# Fitting a nanobody to a helix and its neighboring loops

A helix with small side chains offers a binder little to grip, and a loop rich in proline and methionine offers few side-chain hydrogen bonds. This site, on a thioesterase domain-containing protein from Tremellales, combines the two, with polar and charged groups scattered among them. The problem is to cover the nonpolar surface without leaving those groups short of partners.

Target sequence: MKPTAEQEALWQSVATMAVYGRDAVRTMRLIETDEVPKADDRGRRRVEGYTIAWEGRVLEDWTNIVGTLHGAASAWIVDTCTSAAMVAIHTDTFWGPPMMAGMTLSMELQYLHAAPLGTKLKIAVTILKCTETLAILRCEITDLETGKLFVVGNHLKTWKPLKAKL

Starting nanobody: QVQLVESGGGLVQAGGSLRLSCAASGFMRQMNNQWWYRQAPGKEREWVAAILAIQMNTWYADSVKGRFTISRDNAKNTVYLQMNSLKPEDTAVYYCNVHVMQFILYYWYYWGQGTQVTVSA

In silico complex, binder last:
């Protein structure tokens, strides 16, 4: 379903606070999101199966020497979008501050097809598992117009409240 | 540490206007994205409006669009919520929320104490 105004504002707030990849993330548009499950009285949500998607494009600065989406850029997209999915479902006490969206434990990408410069991308994230401390997310980067699958990423993240000063 | 001070709440008759302010002070980065929420008695907190500090883009909840305007004075580090055509259902405690980046890997947000808005029929 289409994003709400609040969901768009949250994405743009996160995107504009980015330092690494700032120019690229500003070109990405949130296009689809599931309804965020209601939080319980302890601020937790049951989010397995939650799906969220962005539109993007293979930018010149993101290409490898042969003019296709660089593998490292794909890893950045997967990291950024899976982290943003966790921001989308957070509460004050569930995947929230101070380590909003948690920390990466591991990330694995499979590069299935090359995406040429200028290709319109769909970046779709699904939360496969999410506890109070562990999340497993899948990200698929496809051609927005044809559905051709370029990259599959899996991201294992951990979260717990940290003291405000480390 | 960050401190947020909301002000401008009060009692007003339906159809009236109020302007809420949220002034931020303390240790902060210069540019902060800011949010307004409200919570009526016995109800869950709901989002009202948001503004980006640099780009100045704004978003509104459907229930307030066209009646409320969020704005920012960067010189005073203060965000305003102009509330026009108020209705009894706008009665709530209004909260300011600020998102900041304290460290390269860590994002915080902070809540103000809230300001009461009461709209009488």
């Amino acid at each position: 379903m289409k994003p709400t105004a609040e969901q768009e504002a949250l994405w743009q707030s996160v995107a504009t606070m980015a330092v690494y990849g700032r120019d690229a993330v500003r070109t990405m548009r949130l296009i689809e999101t599931d309804e965020v499950p209601k939080a319980d009285d302890r601020g937790r949500r049951r989010v397995e199966g939650y799906t969220i998607a962005w539109e993007g494009r293979v930018l010149e600065d993101w290409t490898n020497i042969v003019g296709t989406l660089h593998g490292a850029a794909s890893a950045w997209i997967v990291d950024t979008c899976t982290s943003a999915a966790m921001v989308a479902i957070h509460t004050d006490t569930f995947w929230g501050p101070p380590m909003m969206a948690g920390m990466t434990l591991s990330m694995e990408l499979q590069y299935l097809h090359a995406a040429p410069l200028g290709t319109k991308l769909k970046i779709a994230v699904t939360i496969l598992k999410c506890t109070e401390t562990l999340a497993i997310l899948r990200c698929e980067i496809t051609d927005l117009e044809t559905g051709k699958l370029f990259v599959v990423g899996n991201h294992l993240k951990t979260w717990k409240p940290l003291k405000a000063k480390l | 540490q960050v401190q947020l001070v909301e002000s401008g709440g009060g009692l007003v008759q339906a159809g009236g206007s109020l302007r809420l302010s949220c002034a931020a002070s303390g240790f902060m980065r210069q540019m902060n994205n800011q949010w307004w929420y409200r919570q009526a008695p016995g109800k869950e907190r709901e989002w009202v409006a948001a503004i980006l500090a640099i780009q100045m883009n704004t978003w509104y909840a459907d229930s307030v669009k066209g009646r409320f305007t969020i704005s920012r004075d960067n010189a005073k580090n203060t965000v305003y919520l102009q509330m026009n055509s108020l209705k009894p259902e706008d009665t709530a405690v209004y909260y300011c929320n600020v998102h900041v980046m304290q460290f390269i890997l860590y994002y915080w947000y902070y809540w103000g104490q809230g300001t009461q808005v009461t709209v009488s029929a």

Every structure here is predicted, and every binding outcome is inferred from those predictions, with nothing measured. Numbering is sequential along each chain, not by an antibody scheme. All mutations are in the nanobody, and each mutant is made from and compared with the reference, the best design so far.

## 1. Positions 107 and 109

Y107->E with Y109->E is predicted to destabilize the complex severely. In the starting design, these CDR3 tyrosines serve different roles: Y107 lies against target M17 and M100, while Y109 hydrogen-bonds to target H90 and rests on P97. The mutant has no reliable pose. Putting carboxylates where rings covered largely nonpolar surface probably costs both packing and hydration.

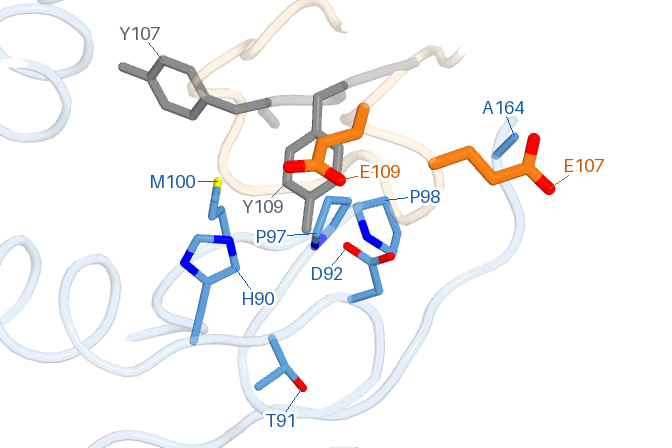
Y107->E and Y109->E are overlaid on the earlier pose near target H90, P97 and M100, with old side chains gray, new ones orange and target residues blue. Each close-up shows one of several predicted models, with close polar atoms joined by dashes; the text follows the consensus of the predictions, so the two can differ.

## 2. Positions 55 and 105

The predicted effect of Q55->D with L105->S is neutral, so the reference stands. In CDR2, D55 trades packing on target T16 for a salt bridge to target R26. In CDR3, S105 hydrogen-bonds to the backbone of target G102, where leucine only grazed M99. Binder I54 picks up T16, but W59 loses target A5. The new polar bonds may only repay the cost of shedding water.

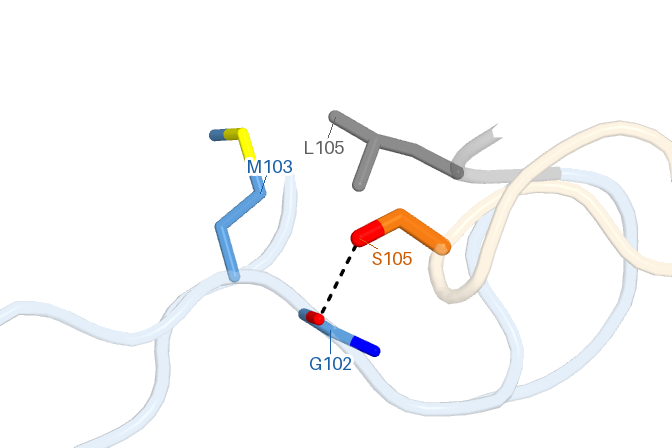
L105->S is shown by target G102 and M103, with the old binder overlaid on the new pose.

## 3. Positions 99 and 106

H99->S with Y106->I is predicted to destabilize the complex. Both sit in CDR3, where H99 only brushes target L10 and M17, and Y106 packs against target M99. The mutant cannot be placed with confidence, so contacts do not reveal which change matters.

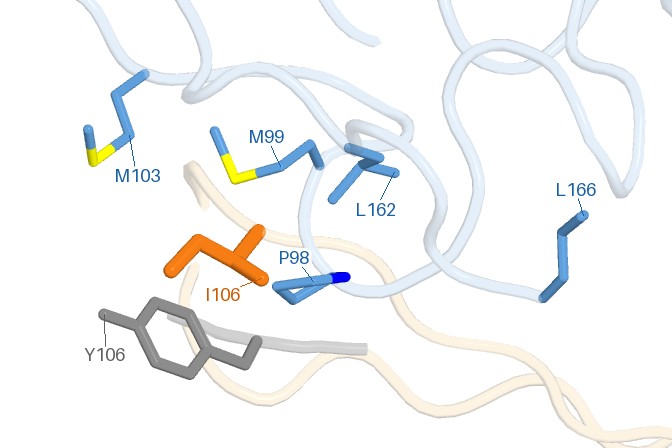
Y106->I is shown near target P98 and M99.

## 4. Positions 101 and 109

M101->I with Y109->V leaves predicted stability essentially unchanged, and neither is kept. I101 retains target M17 and adds V14, a natural fit for a branched hydrocarbon. V109 gives up the hydrogen bond to target H90 and most of the contact with P97. A gain may offset a loss, or both may matter little.

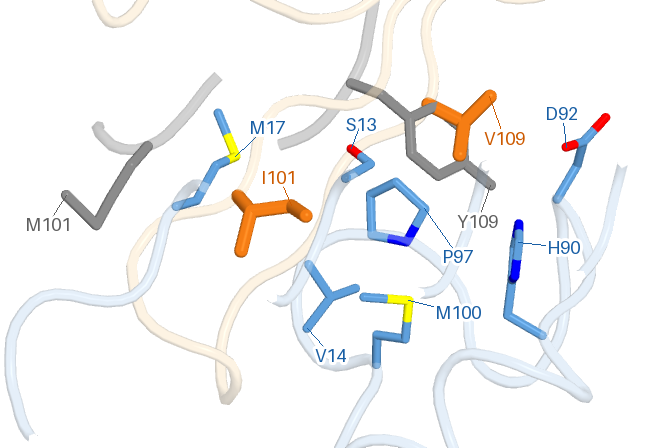
M101->I and Y109->V are shown with target V14, M17, H90 and P97.

## 5. Positions 52 and 59

For L52->T with W59->R in CDR2, the predicted effect is strongly negative. L52 covers target Q12 and S13, and W59 spreads over A5, A9 and Q12 of the same helix. No dependable pose remains. Alanines expose a shallow surface that a broad ring probably covers better than a flexible, charged arginine, though the smaller threonine may share the blame.

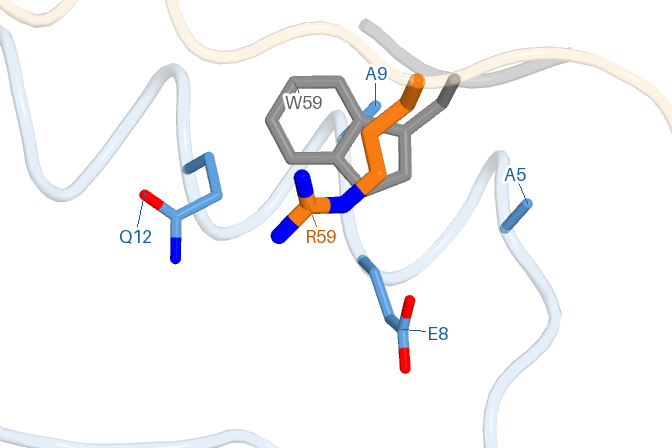
W59->R is shown beside target A5, E8, A9 and Q12.

## 6. Positions 33 and 108

N33->Y with W108->Y has a negative predicted effect. In CDR1, Y33 keeps the hydrogen bond to the backbone of target S13 but loses asparagine's bonds to the S13 and T16 side chains. In CDR3, Y108 still meets target P98. Meanwhile, binder L52 slides from Q12 and S13 onto T16, which Q55 leaves. The bulkier residue 33 may be crowding CDR2.

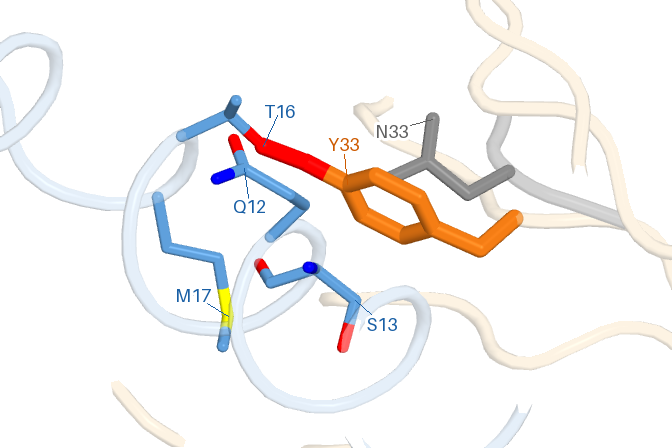
N33->Y is shown against target Q12, S13, T16 and M17.

## 7. Positions 107 and 109

Y107->F with Y109->H is predicted to stabilize the complex, and this mutant becomes the reference. F107 keeps target M100 and exchanges M17 for L10 and H90. H109 preserves the hydrogen bond to H90 and packs against it instead of P97. Dropping a hydroxyl plausibly suits the greasy surroundings of 107, while histidine offers a compact polar partner, but their contributions cannot be separated.

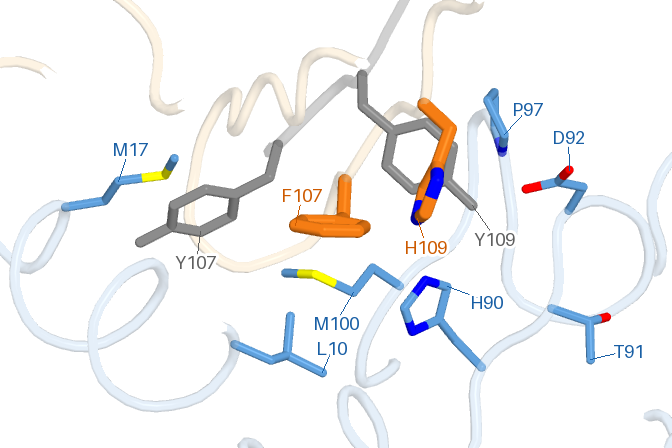
Y107->F and Y109->H are shown among target L10, M17, H90, P97 and M100.

## 8. Positions 35 and 59

W35->V with W59->M is predicted to destabilize the complex greatly. In the reference, W35 covers target A9 and L10, and W59 spans A5, E8, A9 and Q12. The mutant's placement is uncertain. Both replacements are hydrophobic, which suggests that this helix face also needs the breadth of at least one of these rings.

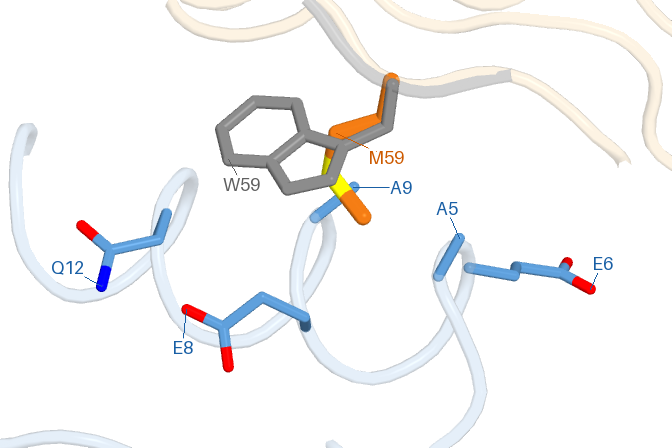
W59->M is overlaid on the earlier pose along target A5, E8, A9 and Q12.

## 9. Positions 33 and 103

The predicted effect of N33->A with F103->G is positive, and both carry forward. A33 loses the hydrogen bond to target S13 and hardly reaches it, but neighboring N32 now bonds to the S13 backbone and packs on S13 and M17. The smaller residue may let CDR1 settle differently. CDR3 position 103 makes no lasting target contact before or after, so any role for glycine is probably indirect.

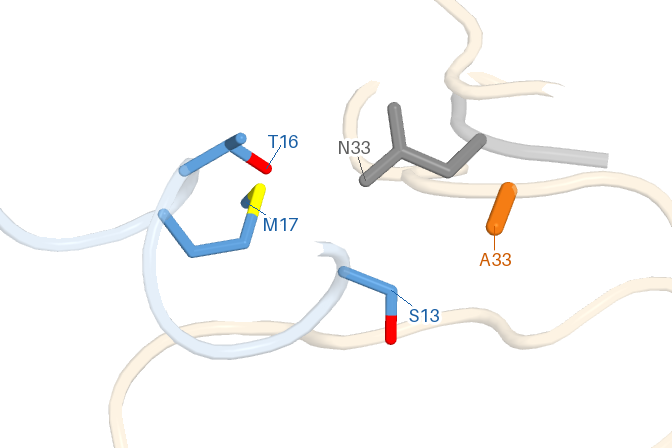
N33->A is shown near target S13, T16 and M17.

## 10. Positions 30 and 106

Q30->E with Y106->K makes no appreciable difference to predicted stability, and the reference is retained. CDR1 residue 30 skims target M17 either way. K106 lies on target M100, whereas Y106 now rests on P98. Lysine's long hydrocarbon stem may supply enough packing, so a ring seems dispensable here.

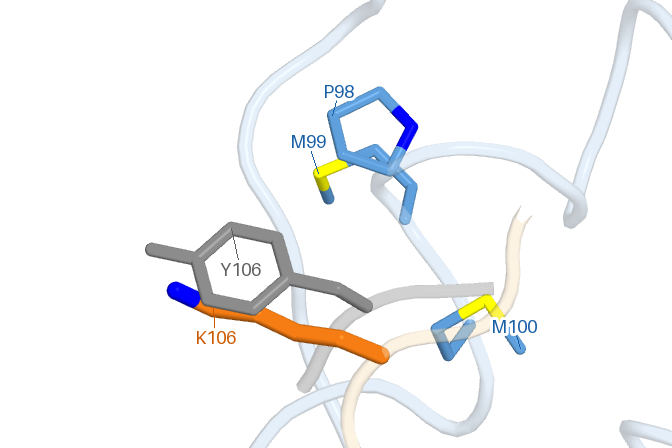
Y106->K is shown by target P98, M99 and M100.

## 11. Positions 33 and 106

With A33->W and Y106->M, the predicted effect is sharply negative. W33 packs on target S13 and hydrogen-bonds to T16, but binder N32 loses its hold on S13 and M17. M106 keeps the contact with target P98. As in mutant 6, a large ring at 33 accompanies a displaced neighbor, making it the likelier cause.

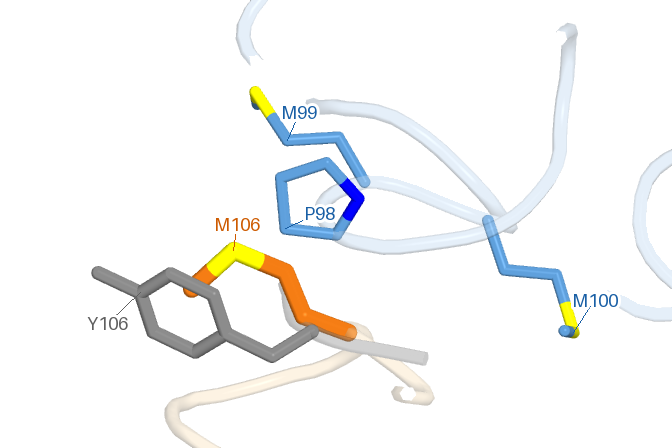
Y106->M is shown by target P98, M99 and M100.

## 12. Positions 55 and 107

Q55->N with F107->I is predicted to stabilize the complex and gives a new reference. The shorter N55 largely withdraws from target T16, and binder I54 takes its place. F107 has been touching target V87, H90 and M100; I107 keeps only V87, a good aliphatic match. Binder M101 gains target S13, while W108 loses P97. The mutated residues touch less, so the benefit may come from how their neighbors settle.

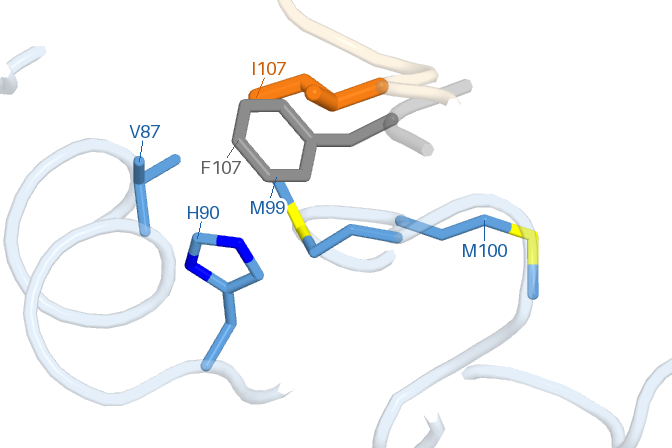
F107->I is shown with target V87, H90 and M100.

## 13. Positions 50 and 54

A50->E with I54->Y in CDR2 is predicted to destabilize the complex heavily. A50 sits just within reach of target A9, and I54 packs on target T16. The mutant has no trustworthy pose. Glutamate may bury a charge against alanine, and tyrosine may be too large for the isoleucine's place.

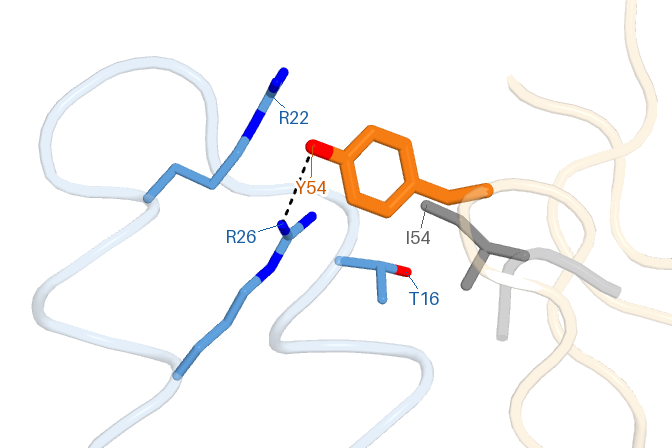
I54->Y is shown near target T16, R22 and R26.

## 14. Positions 107 and 109

I107->E with H109->E has a large negative predicted effect. E107 leaves target V87 and only grazes P98, M99 and M100. H109 has been hydrogen-bonding to target H90 and D92; E109 keeps only the H90 bond and packs on P97 and M100. Binder R45 gains a salt bridge to D92, but W111 loses its bond there, and M101 and Y106 lose packing. As in mutant 1, acids seem poorly suited to this nonpolar patch with its adjacent aspartate.

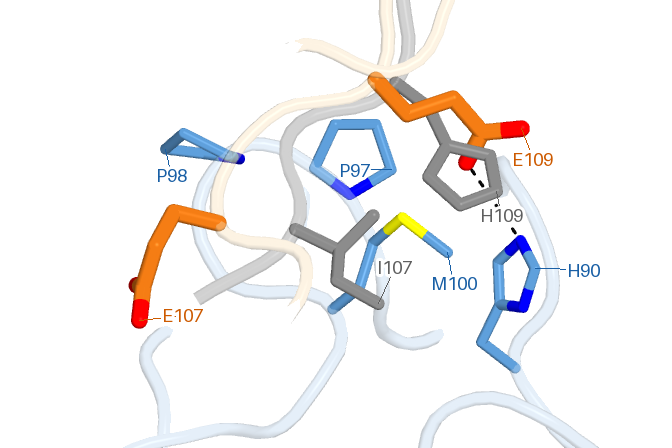
I107->E and H109->E are shown with target H90, P97, P98 and M100, with the old binder overlaid on the new pose.

## 15. Positions 108 and 109

For W108->Y with H109->D, the predicted effect is negative. Y108 stays on target P98. D109 loses the bonds to target H90 and D92 and packs on P97 and M100, with its charge close to that of D92. Binder W111 again loses its D92 bond. Repulsion is a plausible cause, although the smaller ring at 108 may contribute.

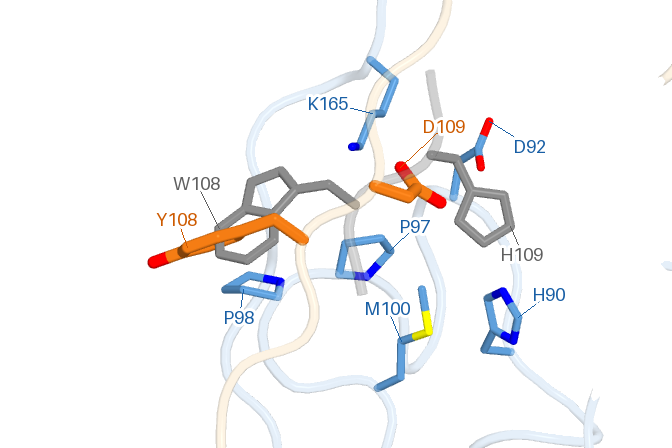
W108->Y and H109->D are shown near target H90, D92, P97, P98 and M100.

## 16. Positions 52 and 54

L52->Y with I54->R is predicted to destabilize the complex profoundly. The original aliphatic pair fits against target Q12, S13 and T16, and the mutant yields no convincing pose. Larger side chains may overfill this space, and arginine could also be repelled by target R26.

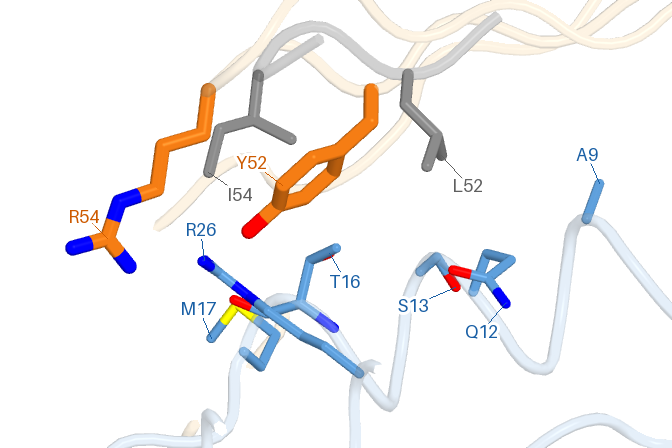
L52->Y and I54->R are shown along target Q12, S13, T16 and R26.

## What this target wants

The best design is mutant 12, which carries N33->A, Q55->N, F103->G, Y107->I and Y109->H. Its modelled interface is confident, and its predicted stability is far above that of the start.

Final nanobody: QVQLVESGGGLVQAGGSLRLSCAASGFMRQMNAQWWYRQAPGKEREWVAAILAINMNTWYADSVKGRFTISRDNAKNTVYLQMNSLKPEDTAVYYCNVHVMQGILYIWHYWGQGTQVTVSA

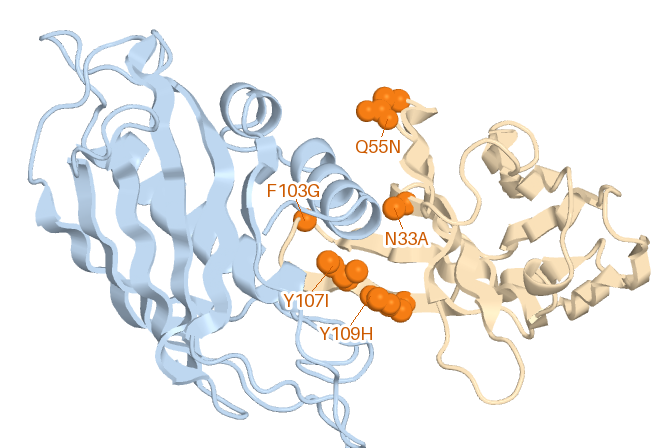
The final complex is shown with the target pale blue, the binder pale orange and the side chains that differ from the start as orange spheres.

Along the helix, the predictions favor broad rings and moderate aliphatic side chains. Binder W35, W47 and W59 cover the stretch from target A5 to Q12, while L52, I54 and M101 continue to M17. A small residue at 33 appears to leave N32 room to bond to the backbone of target S13. Framework Y37 and E44 pair with target E6 and K38, though neither was varied.

In CDR3, the predictions favor isoleucine at 107 against target V87, tryptophan at 108 on P98, and histidine at 109 bonding to H90 and D92, with binder W111 also bonding to D92.

They disfavor acids at 107 and 109, bulky rings at 33, shrinking the helix-facing tryptophans, and bulkier or more polar replacements at 52 and 54. Because mutations came in pairs, these preferences are inferences. A new hydrogen bond or salt bridge is no guarantee of a predicted gain, especially when neighboring residues lose their hold.